# Editing a nanobody against a BrnT family toxin

The starting design is a 121-residue nanobody that sets all three CDR loops against the strands, a helix and nearby loops of its target, a BrnT family toxin from Pseudomonadota. All structures and binding effects here are computed, and none is measured.

Target sequence: MTFDEAITVFYDDHAILIADPDHSFYEERFLLLGRSERSNILVVVHCERDNNLRIISARKATKQETIQYGRQQ

Starting design: QVQLQESGGGLVQAGGSLRLSCAASGTYSFFLAMGWYRQAPGKEREFVAAITFGGSADYADSVKGRFTISRDNAKNTVYLQMNSLKPEDTAVYYCAVSRLGTLRGGEADYWGQGTQVTVSS

Structure prediction before any mutation:
Amino acid sequence: MTFDEAITVFYDDHAILIADPDHSFYEERFLLLGRSERSNILVVVHCERDNNLRIISARKATKQETIQYGRQQ
Amino acid sequence: QVQLQESGGGLVQAGGSLRLSCAASGTYSFFLAMGWYRQAPGKEREFVAAITFGGSADYADSVKGRFTISRDNAKNTVYLQMNSLKPEDTAVYYCAVSRLGTLRGGEADYWGQGTQVTVSS
Repeated sequence: MTFDEAITVFYDDHAILIADPDHSFYEERFLLLGRSERSNILVVVHCERDNNLRIISARKATKQETIQYGRQQ
Repeated sequence: QVQLQESGGGLVQAGGSLRLSCAASGTYSFFLAMGWYRQAPGKEREFVAAITFGGSADYADSVKGRFTISRDNAKNTVYLQMNSLKPEDTAVYYCAVSRLGTLRGGEADYWGQGTQVTVSS
């Protein structure tokens, strides 16, 4: 899973933004559950650093997360 | 897709105040930057202010100290409090959002239709 694909999830109007409870003392993290340009359902962990978006990690959604995304349609 | 609805424009006397609002409609979407541009008749559209998802604000020099930008991330709404208004602030004010950019270079993923602000002498 490349970060180039992960970035495309940010253009999914139906993506679900969820706060990441494991955030650090100095930065807040969020999970974005959405569809990439390749039609993969991904979870993208991101934060803001120096006024820019920072992608921390990206993975394919689990079966449960994919079901959650589908219900939000 | 995403629709932006500005409100709060109008006619005000110099020295007065207005508060602009812009709500992004639809399913929640992440926008790194939300902000405002303005365009006076016969002039190019110019940057006014932007605010990041984390709350970091950026202002054009001409409005620093008079305008305050804020956002409500839960409502996907950006606000511009405009104080000490001057006739040169007269323009159509456009809401702008960027999913991944800062708005500073004139780039935006979506633009509002604009709201007129008129400051009389």

Residues are numbered sequentially along each chain, without an antibody scheme. In CDR1, Thr27 rests on target Asp13 and His14, Tyr28 on target Leu17, and Leu32 on target Asn52, while Phe30 lies against target Phe10, Leu17, His46 and Leu53. In CDR2, Phe53 covers target Leu17 and Phe30, and Thr52, Gly54 and Ser56 hydrogen-bond to target Glu48 or Asn51. In CDR3, Arg99 and Leu100 meet the target helix.

## F30Y and G54T

Binder Phe30, lying against target Phe10, Leu17, His46 and Leu53, gains a hydroxyl. Gly54, whose backbone hydrogen-bonds to target Glu48, becomes threonine. Once both edits are introduced, the predicted interaction strengthens, and they are carried forward.

Thr54 keeps the backbone bond and adds packing and a side-chain hydrogen bond to target Glu48. Tyr30 loses target Leu53, and Tyr28 loses target Leu17. The fuller hold on the glutamate may explain the gain, though either edit could be responsible.

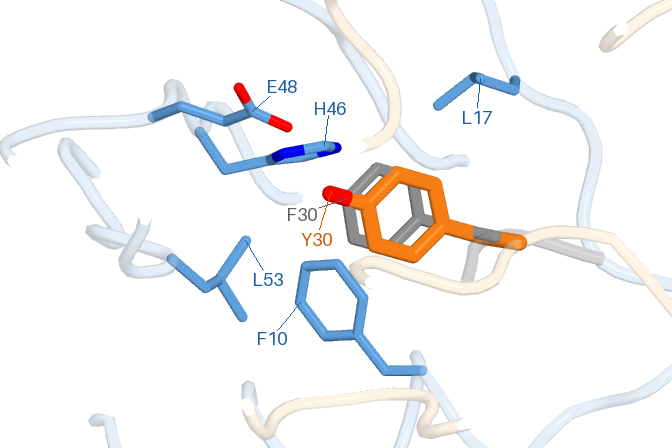
F30Y, with the old side chain gray, the new one orange, and target Phe10, Leu17, His46, Glu48 and Leu53 blue. Here and below, any dashes link polar atoms that lie close in one sampled model; a bond that most other predictions lack is treated as absent in the text.

## T54G and E107N

Binder Thr54, bonded to target Glu48, returns to glycine, and Glu107, which has no lasting target contact, becomes asparagine. This variant is predicted to bind far more loosely than the best design so far and is dropped. It cannot be placed reliably on the target. Losing the threonine's contacts is a plausible cause, but E107N may contribute.

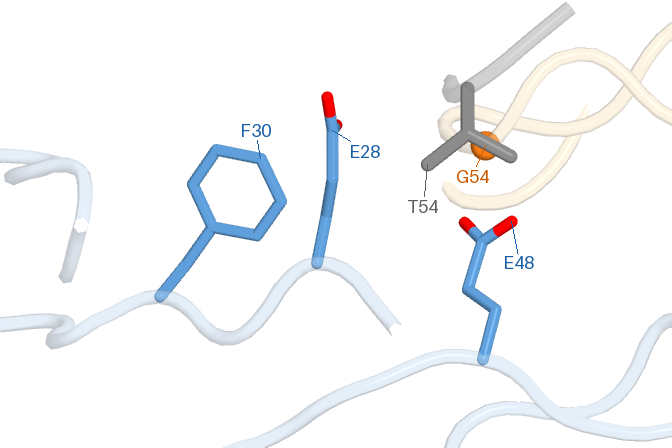
T54G beside target Glu28, Phe30 and Glu48.

## F53S and T54G

Serine replaces binder Phe53, which covers target Leu17 and Phe30, and Thr54 gives up its side chain at target Glu48. The variant is modelled as a much worse binder and is set aside. No dependable complex emerges, perhaps because CDR2 sheds hydrophobic and polar contacts together.

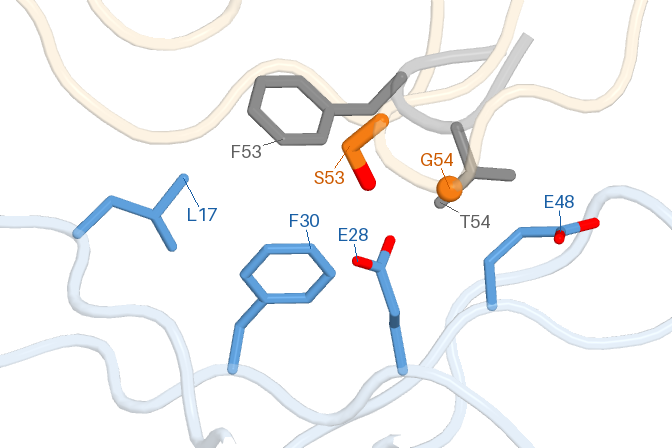
F53S and T54G with target Leu17, Glu28, Phe30 and Glu48.

## Y28D

Binder Tyr28, whose backbone now hydrogen-bonds to that of target Asp13, becomes aspartate. Predicted affinity decreases sharply, so tyrosine stays. The variant's placement is uncertain, but a carboxylate near target Asp12 and Asp13 would probably be repelled.

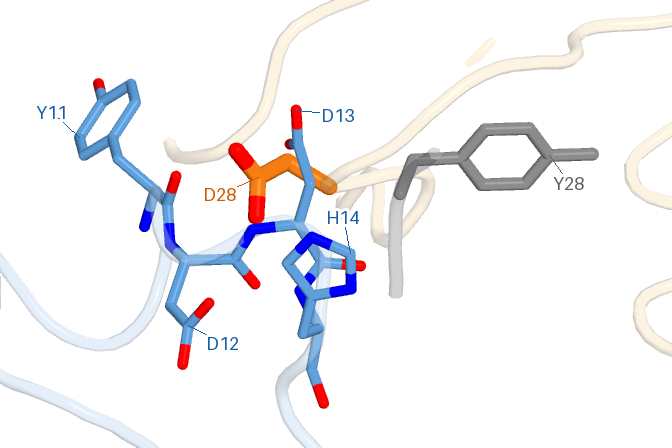
Y28D laid onto the earlier design's pose, near target Tyr11, Asp12, Asp13 and His14.

## Y28F

The same binder tyrosine, at target Asp13, loses only its hydroxyl. Computed binding remains comparable, and the best design so far stands. Phe28 grazes target Asp13, His14 and Ala15, while Tyr30 loses contact with target Leu17. The hydroxyl at binder position 28 appears dispensable.

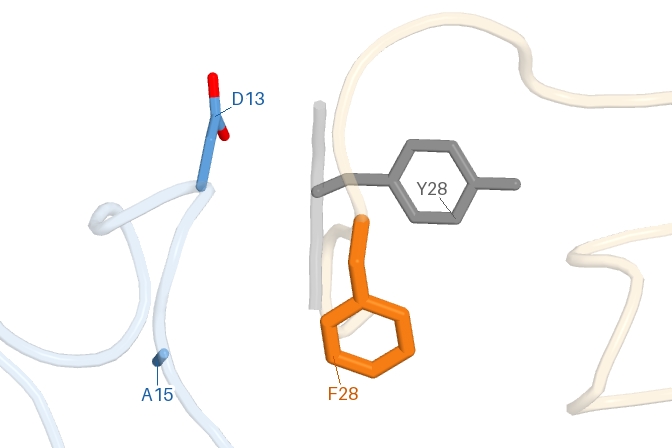
Y28F beside target Asp13 and Ala15.

## T52M and R99F

Binder Thr52, which hydrogen-bonds to target Glu48 and touches Asn51, becomes methionine. Phenylalanine replaces Arg99, which bonds to the backbone of target Phe10, rests on Tyr11 and forms a salt bridge with Asp13. Expected affinity worsens greatly, and neither edit is kept. The binding arrangement is unresolved. Phenylalanine cannot reproduce arginine's polar bonds, and methionine may crowd CDR2.

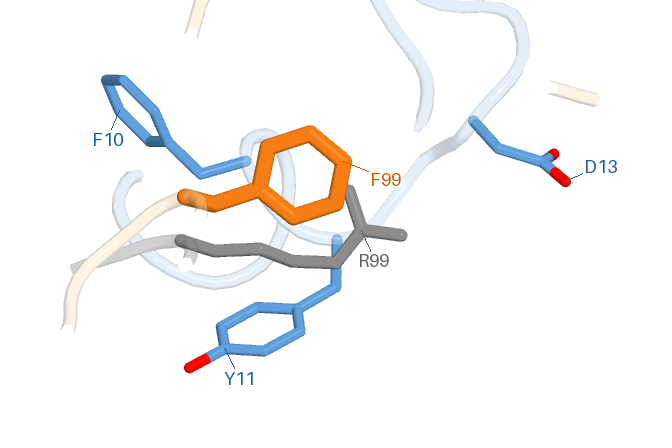
R99F with target Phe10, Tyr11 and Asp13.

## T54N

Binder Thr54 holds target Glu48 through both backbone and side chain. Once asparagine is introduced, the predicted interaction persists about unaltered, and threonine is retained. Asn54 keeps the backbone bond and the packing without the side-chain hydrogen bond, which suggests that this bond is not essential.

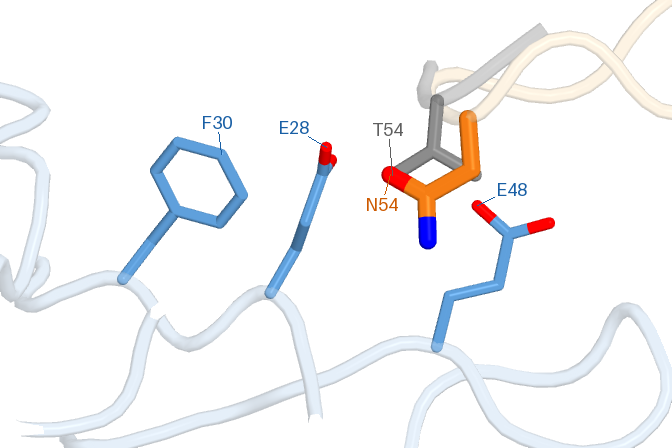
T54N near target Glu28, Phe30 and Glu48.

## T27Y and Y30N

Binder Thr27, resting on target His14, becomes tyrosine, and Tyr30, against target Phe10, Leu17 and His46, becomes asparagine. The variant is expected to bind far more loosely and is discarded. It finds no convincing position. A small amide probably covers this largely hydrophobic patch poorly, although the added bulk of Tyr27 could also matter.

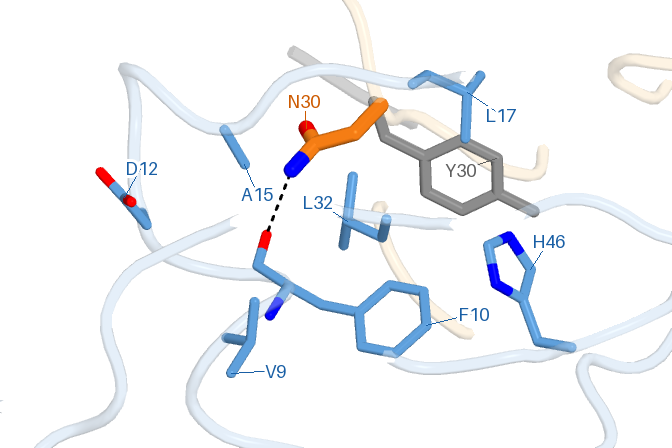
Y30N among target residues including Phe10, Leu17, Leu32 and His46.

## T54G and T102P

Glycine replaces binder Thr54 at target Glu48, and proline replaces Thr102, which brushes target Asn51 and Asn52. The variant is a worse predicted binder than the best design so far and is dropped. Its contacts cannot be trusted. The declines shared by the T54G variants suggest that a side chain helps here, though each includes another edit.

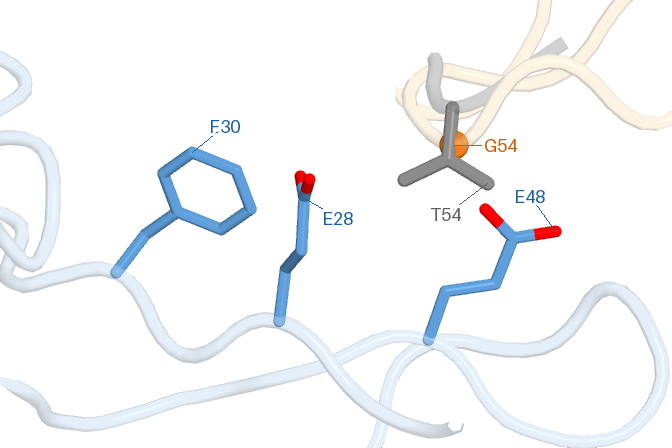
T54G with target Glu28, Phe30 and Glu48.

## L32I

Binder Leu32, now against target Glu48, Asn52 and Leu53, becomes its isomer isoleucine. Predicted affinity increases, and the edit is carried forward.

Ile32 itself packs only against target Leu53, but other residues gain contacts. Tyr30 reaches target Leu32 and hydrogen-bonds to target His46, and the backbone of Leu100 bonds to that of target Leu53. Branching closer to the backbone may let the surrounding loops settle more snugly.

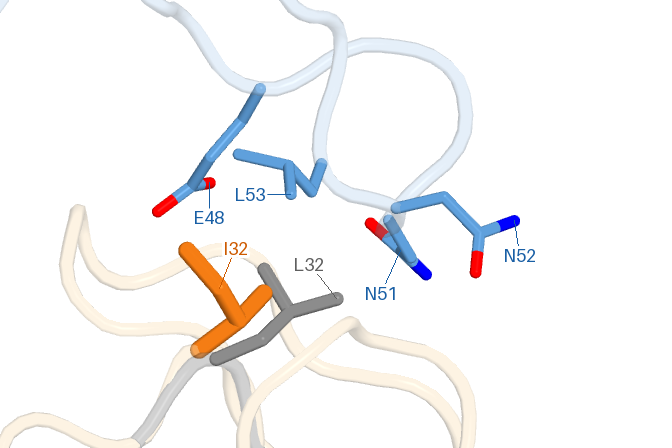
L32I beside target Glu48, Asn51, Asn52 and Leu53.

## Y30D and I32R

Aspartate replaces binder Tyr30, which contacts target Phe10, Leu17, Leu32 and His46, and arginine replaces Ile32 at target Leu53. Computed binding deteriorates severely, so both edits are rejected. No reliable complex is found. Burying charges against these mostly nonpolar residues would probably carry a high desolvation cost.

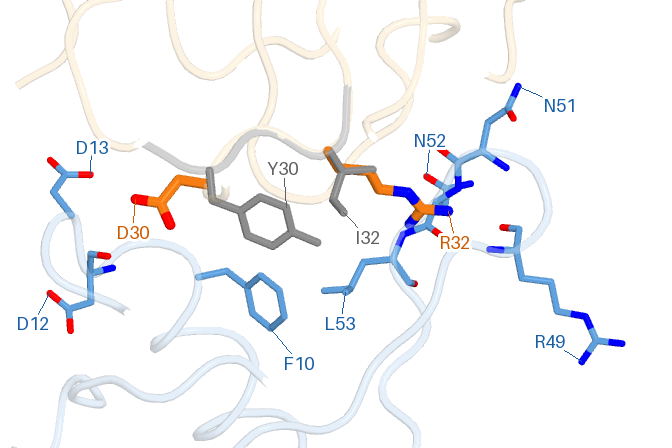
Y30D and I32R laid onto the earlier design's pose, with target residues including Phe10, Asp13, Asn52 and Leu53.

## Y28E

Binder Tyr28, which now leans on target Asp13, becomes glutamate. Expected affinity worsens greatly, and tyrosine stays. The geometry is uncertain, but the result echoes Y28D and suggests that an acid is a poor substitute for a ring beside this acidic stretch of the target.

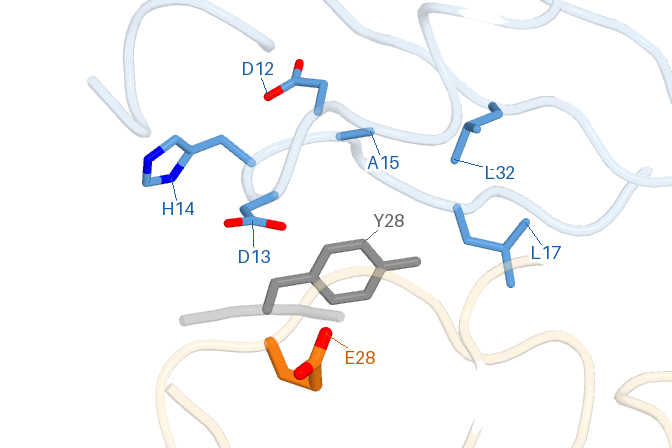
Y28E near target Asp12, Asp13, His14, Ala15, Leu17 and Leu32.

## Y28R and D109E

Arginine replaces binder Tyr28 at target Asp13, and glutamate replaces Asp109, which skims target Tyr11. With these edits, the predicted interaction weakens greatly, and neither is kept.

Yet Arg28 forms a backbone-to-backbone bond with target Asp13 and hydrogen-bonds to the backbones of target His14 and Gln72, while Glu109 packs against target Tyr11. These contacts do not explain the decline.

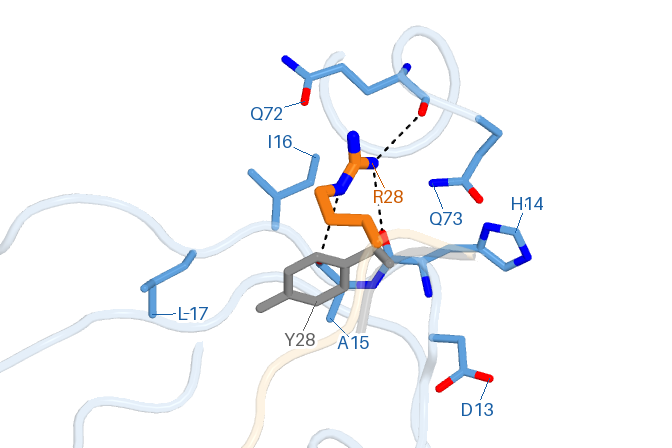
Y28R with target residues including Asp13, His14 and Gln72.

## S29D and I32L

Binder Ser29, lightly touching target Asp13, becomes aspartate, and Ile32, on target Leu53, reverts to leucine. The variant is predicted to bind far more loosely and is set aside. It has no well-defined placement. The reversion undoes an earlier gain, and repulsion between the new carboxylate and target Asp13 may add to the loss.

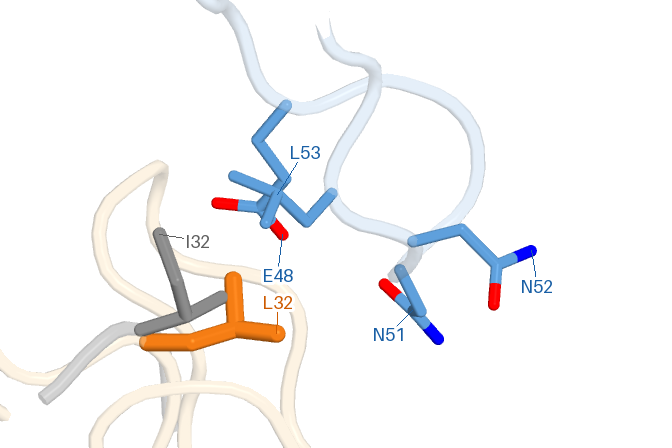
I32L beside target Glu48, Asn51, Asn52 and Leu53.

## T27Q and Y28L

Binder Thr27, now only brushing target Asp13 and His14, becomes glutamine, and Tyr28, against target Asp13, becomes leucine. The variant is modelled as a worse binder and is dropped. Gln27 packs against target Asp13 and His14, whereas Leu28 only grazes them and Ala15. Leucine may lack the broad face that a ring offers, though its effect is not isolated.

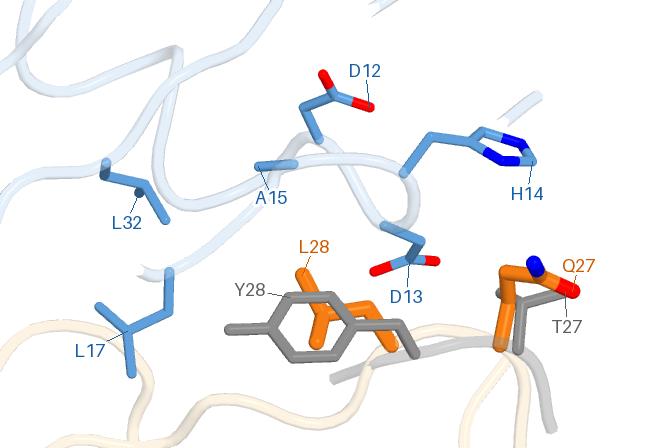
T27Q and Y28L near target residues including Asp13, His14 and Ala15.

## D58R

Binder Asp58, in marginal contact with target Asn51, becomes arginine. Predicted affinity decreases steeply, so aspartate remains. The variant cannot be positioned with confidence, and so slight a contact does not explain the loss. Reversing the charge may disturb CDR2 or its electrostatic surroundings.

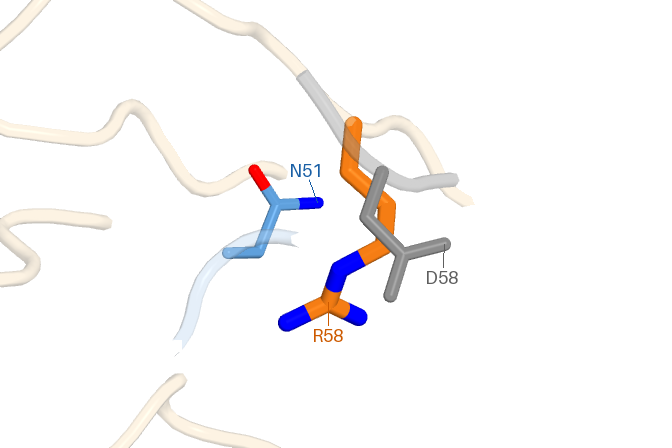
D58R beside target Asn51.

## T52G and F53Y

Binder Thr52, bonded to target Glu48 and touching Asn51, becomes glycine. Phe53, which covers target Leu17 and Phe30 and bonds to Glu48 through its backbone, becomes tyrosine. Computed binding improves, and both edits are carried forward.

Tyr53 keeps the ring contacts but not the backbone bond, and Gly52 scarcely reaches the target. Ile32 gains target Glu48 and Asn52, and the Ser56 backbone bonds to target Asn51, while Thr54 loses its packing against target Glu48. Removing a side chain may give its neighbours room to settle, but the edits cannot be credited separately.

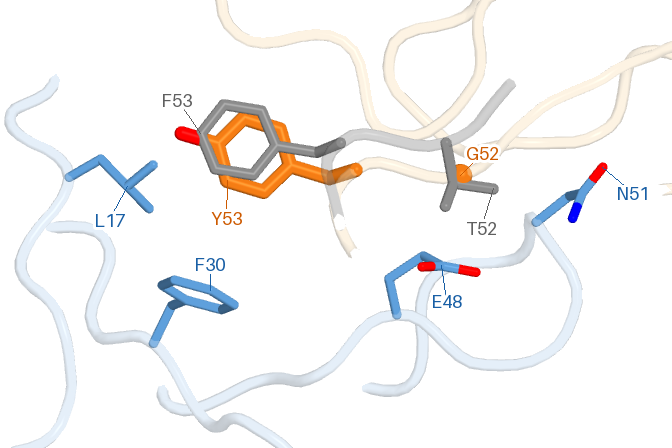
T52G and F53Y with target Leu17, Phe30, Glu48 and Asn51.

## G52Y and Y53K

Tyrosine replaces binder Gly52, just in reach of target Glu48 and Asn51, and lysine replaces Tyr53 over target Leu17 and Phe30. Expected affinity worsens greatly, and the pair is rejected. No trustworthy arrangement emerges. The new ring may crowd the loop, while lysine would bring a charge to a hydrophobic surface.

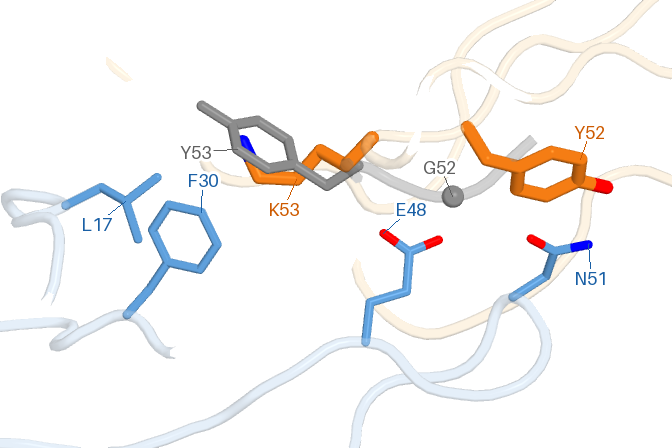
G52Y and Y53K with target Leu17, Phe30, Glu48 and Asn51.

## A33T

Binder Ala33 makes faint contact with target Asn51. Once threonine is introduced, the predicted interaction weakens, so alanine stays. Thr33 packs against target Asn51 and hydrogen-bonds to its backbone, to which the backbone of binder Thr102 also bonds. The added contacts leave the decline unexplained.

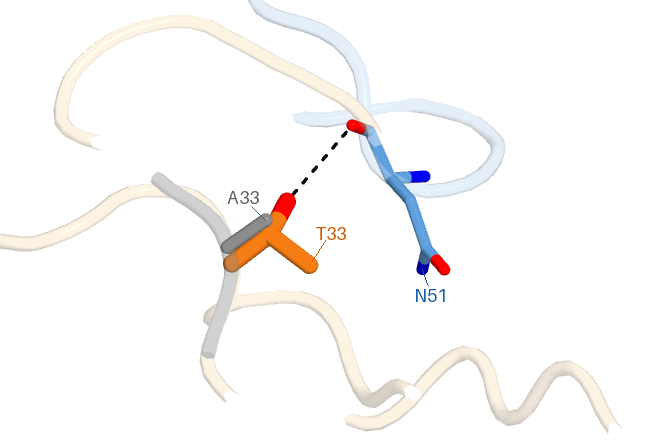
A33T beside target Asn51.

## The final design

The best design overall carries F30Y, L32I, T52G, F53Y and G54T. It is predicted to bind far better than the starting design, with moderate confidence in the modelled interface.

Final sequence: QVQLQESGGGLVQAGGSLRLSCAASGTYSYFIAMGWYRQAPGKEREFVAAIGYTGSADYADSVKGRFTISRDNAKNTVYLQMNSLKPEDTAVYYCAVSRLGTLRGGEADYWGQGTQVTVSS

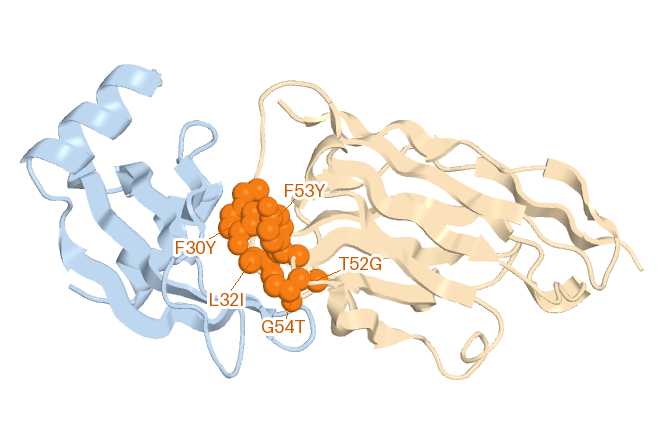
The whole final complex, with the target pale blue, the binder pale orange and the side chains that differ from the start as orange spheres.

## What this target wants from a binder

The predictions favor aromatic rings over the target's hydrophobic surface. Binder Tyr30 covers target Phe10, Leu17 and Leu32 and hydrogen-bonds to His46, while binder Tyr53 covers target Leu17 and Phe30. At binder position 32, beside target Leu53, isoleucine is preferred to leucine.

Around target Glu48 and Asn51, they favor binder Gly52 in combination with Tyr53, and a small polar side chain, threonine or asparagine, at position 54. At the target helix, binder Leu100 packs against target Ile7, Phe10 and Tyr11, and binder Arg99 pairs with nearby target Asp13. The case for these CDR3 residues rests mainly on modelled contacts, since neither is edited alone. Binder position 28 does best with a ring, either tyrosine or phenylalanine.

The clearest things to avoid in the binder are an acid at position 28, arginine at 58 and threonine at 33. Paired edits also argue, less directly, against small polar or charged replacements for the rings at 30 and 53, bulk at 52, an acid at 29 and a return to glycine at 54. Extra hydrogen bonds alone are a poor guide, since a variant can gain them and still lose predicted affinity.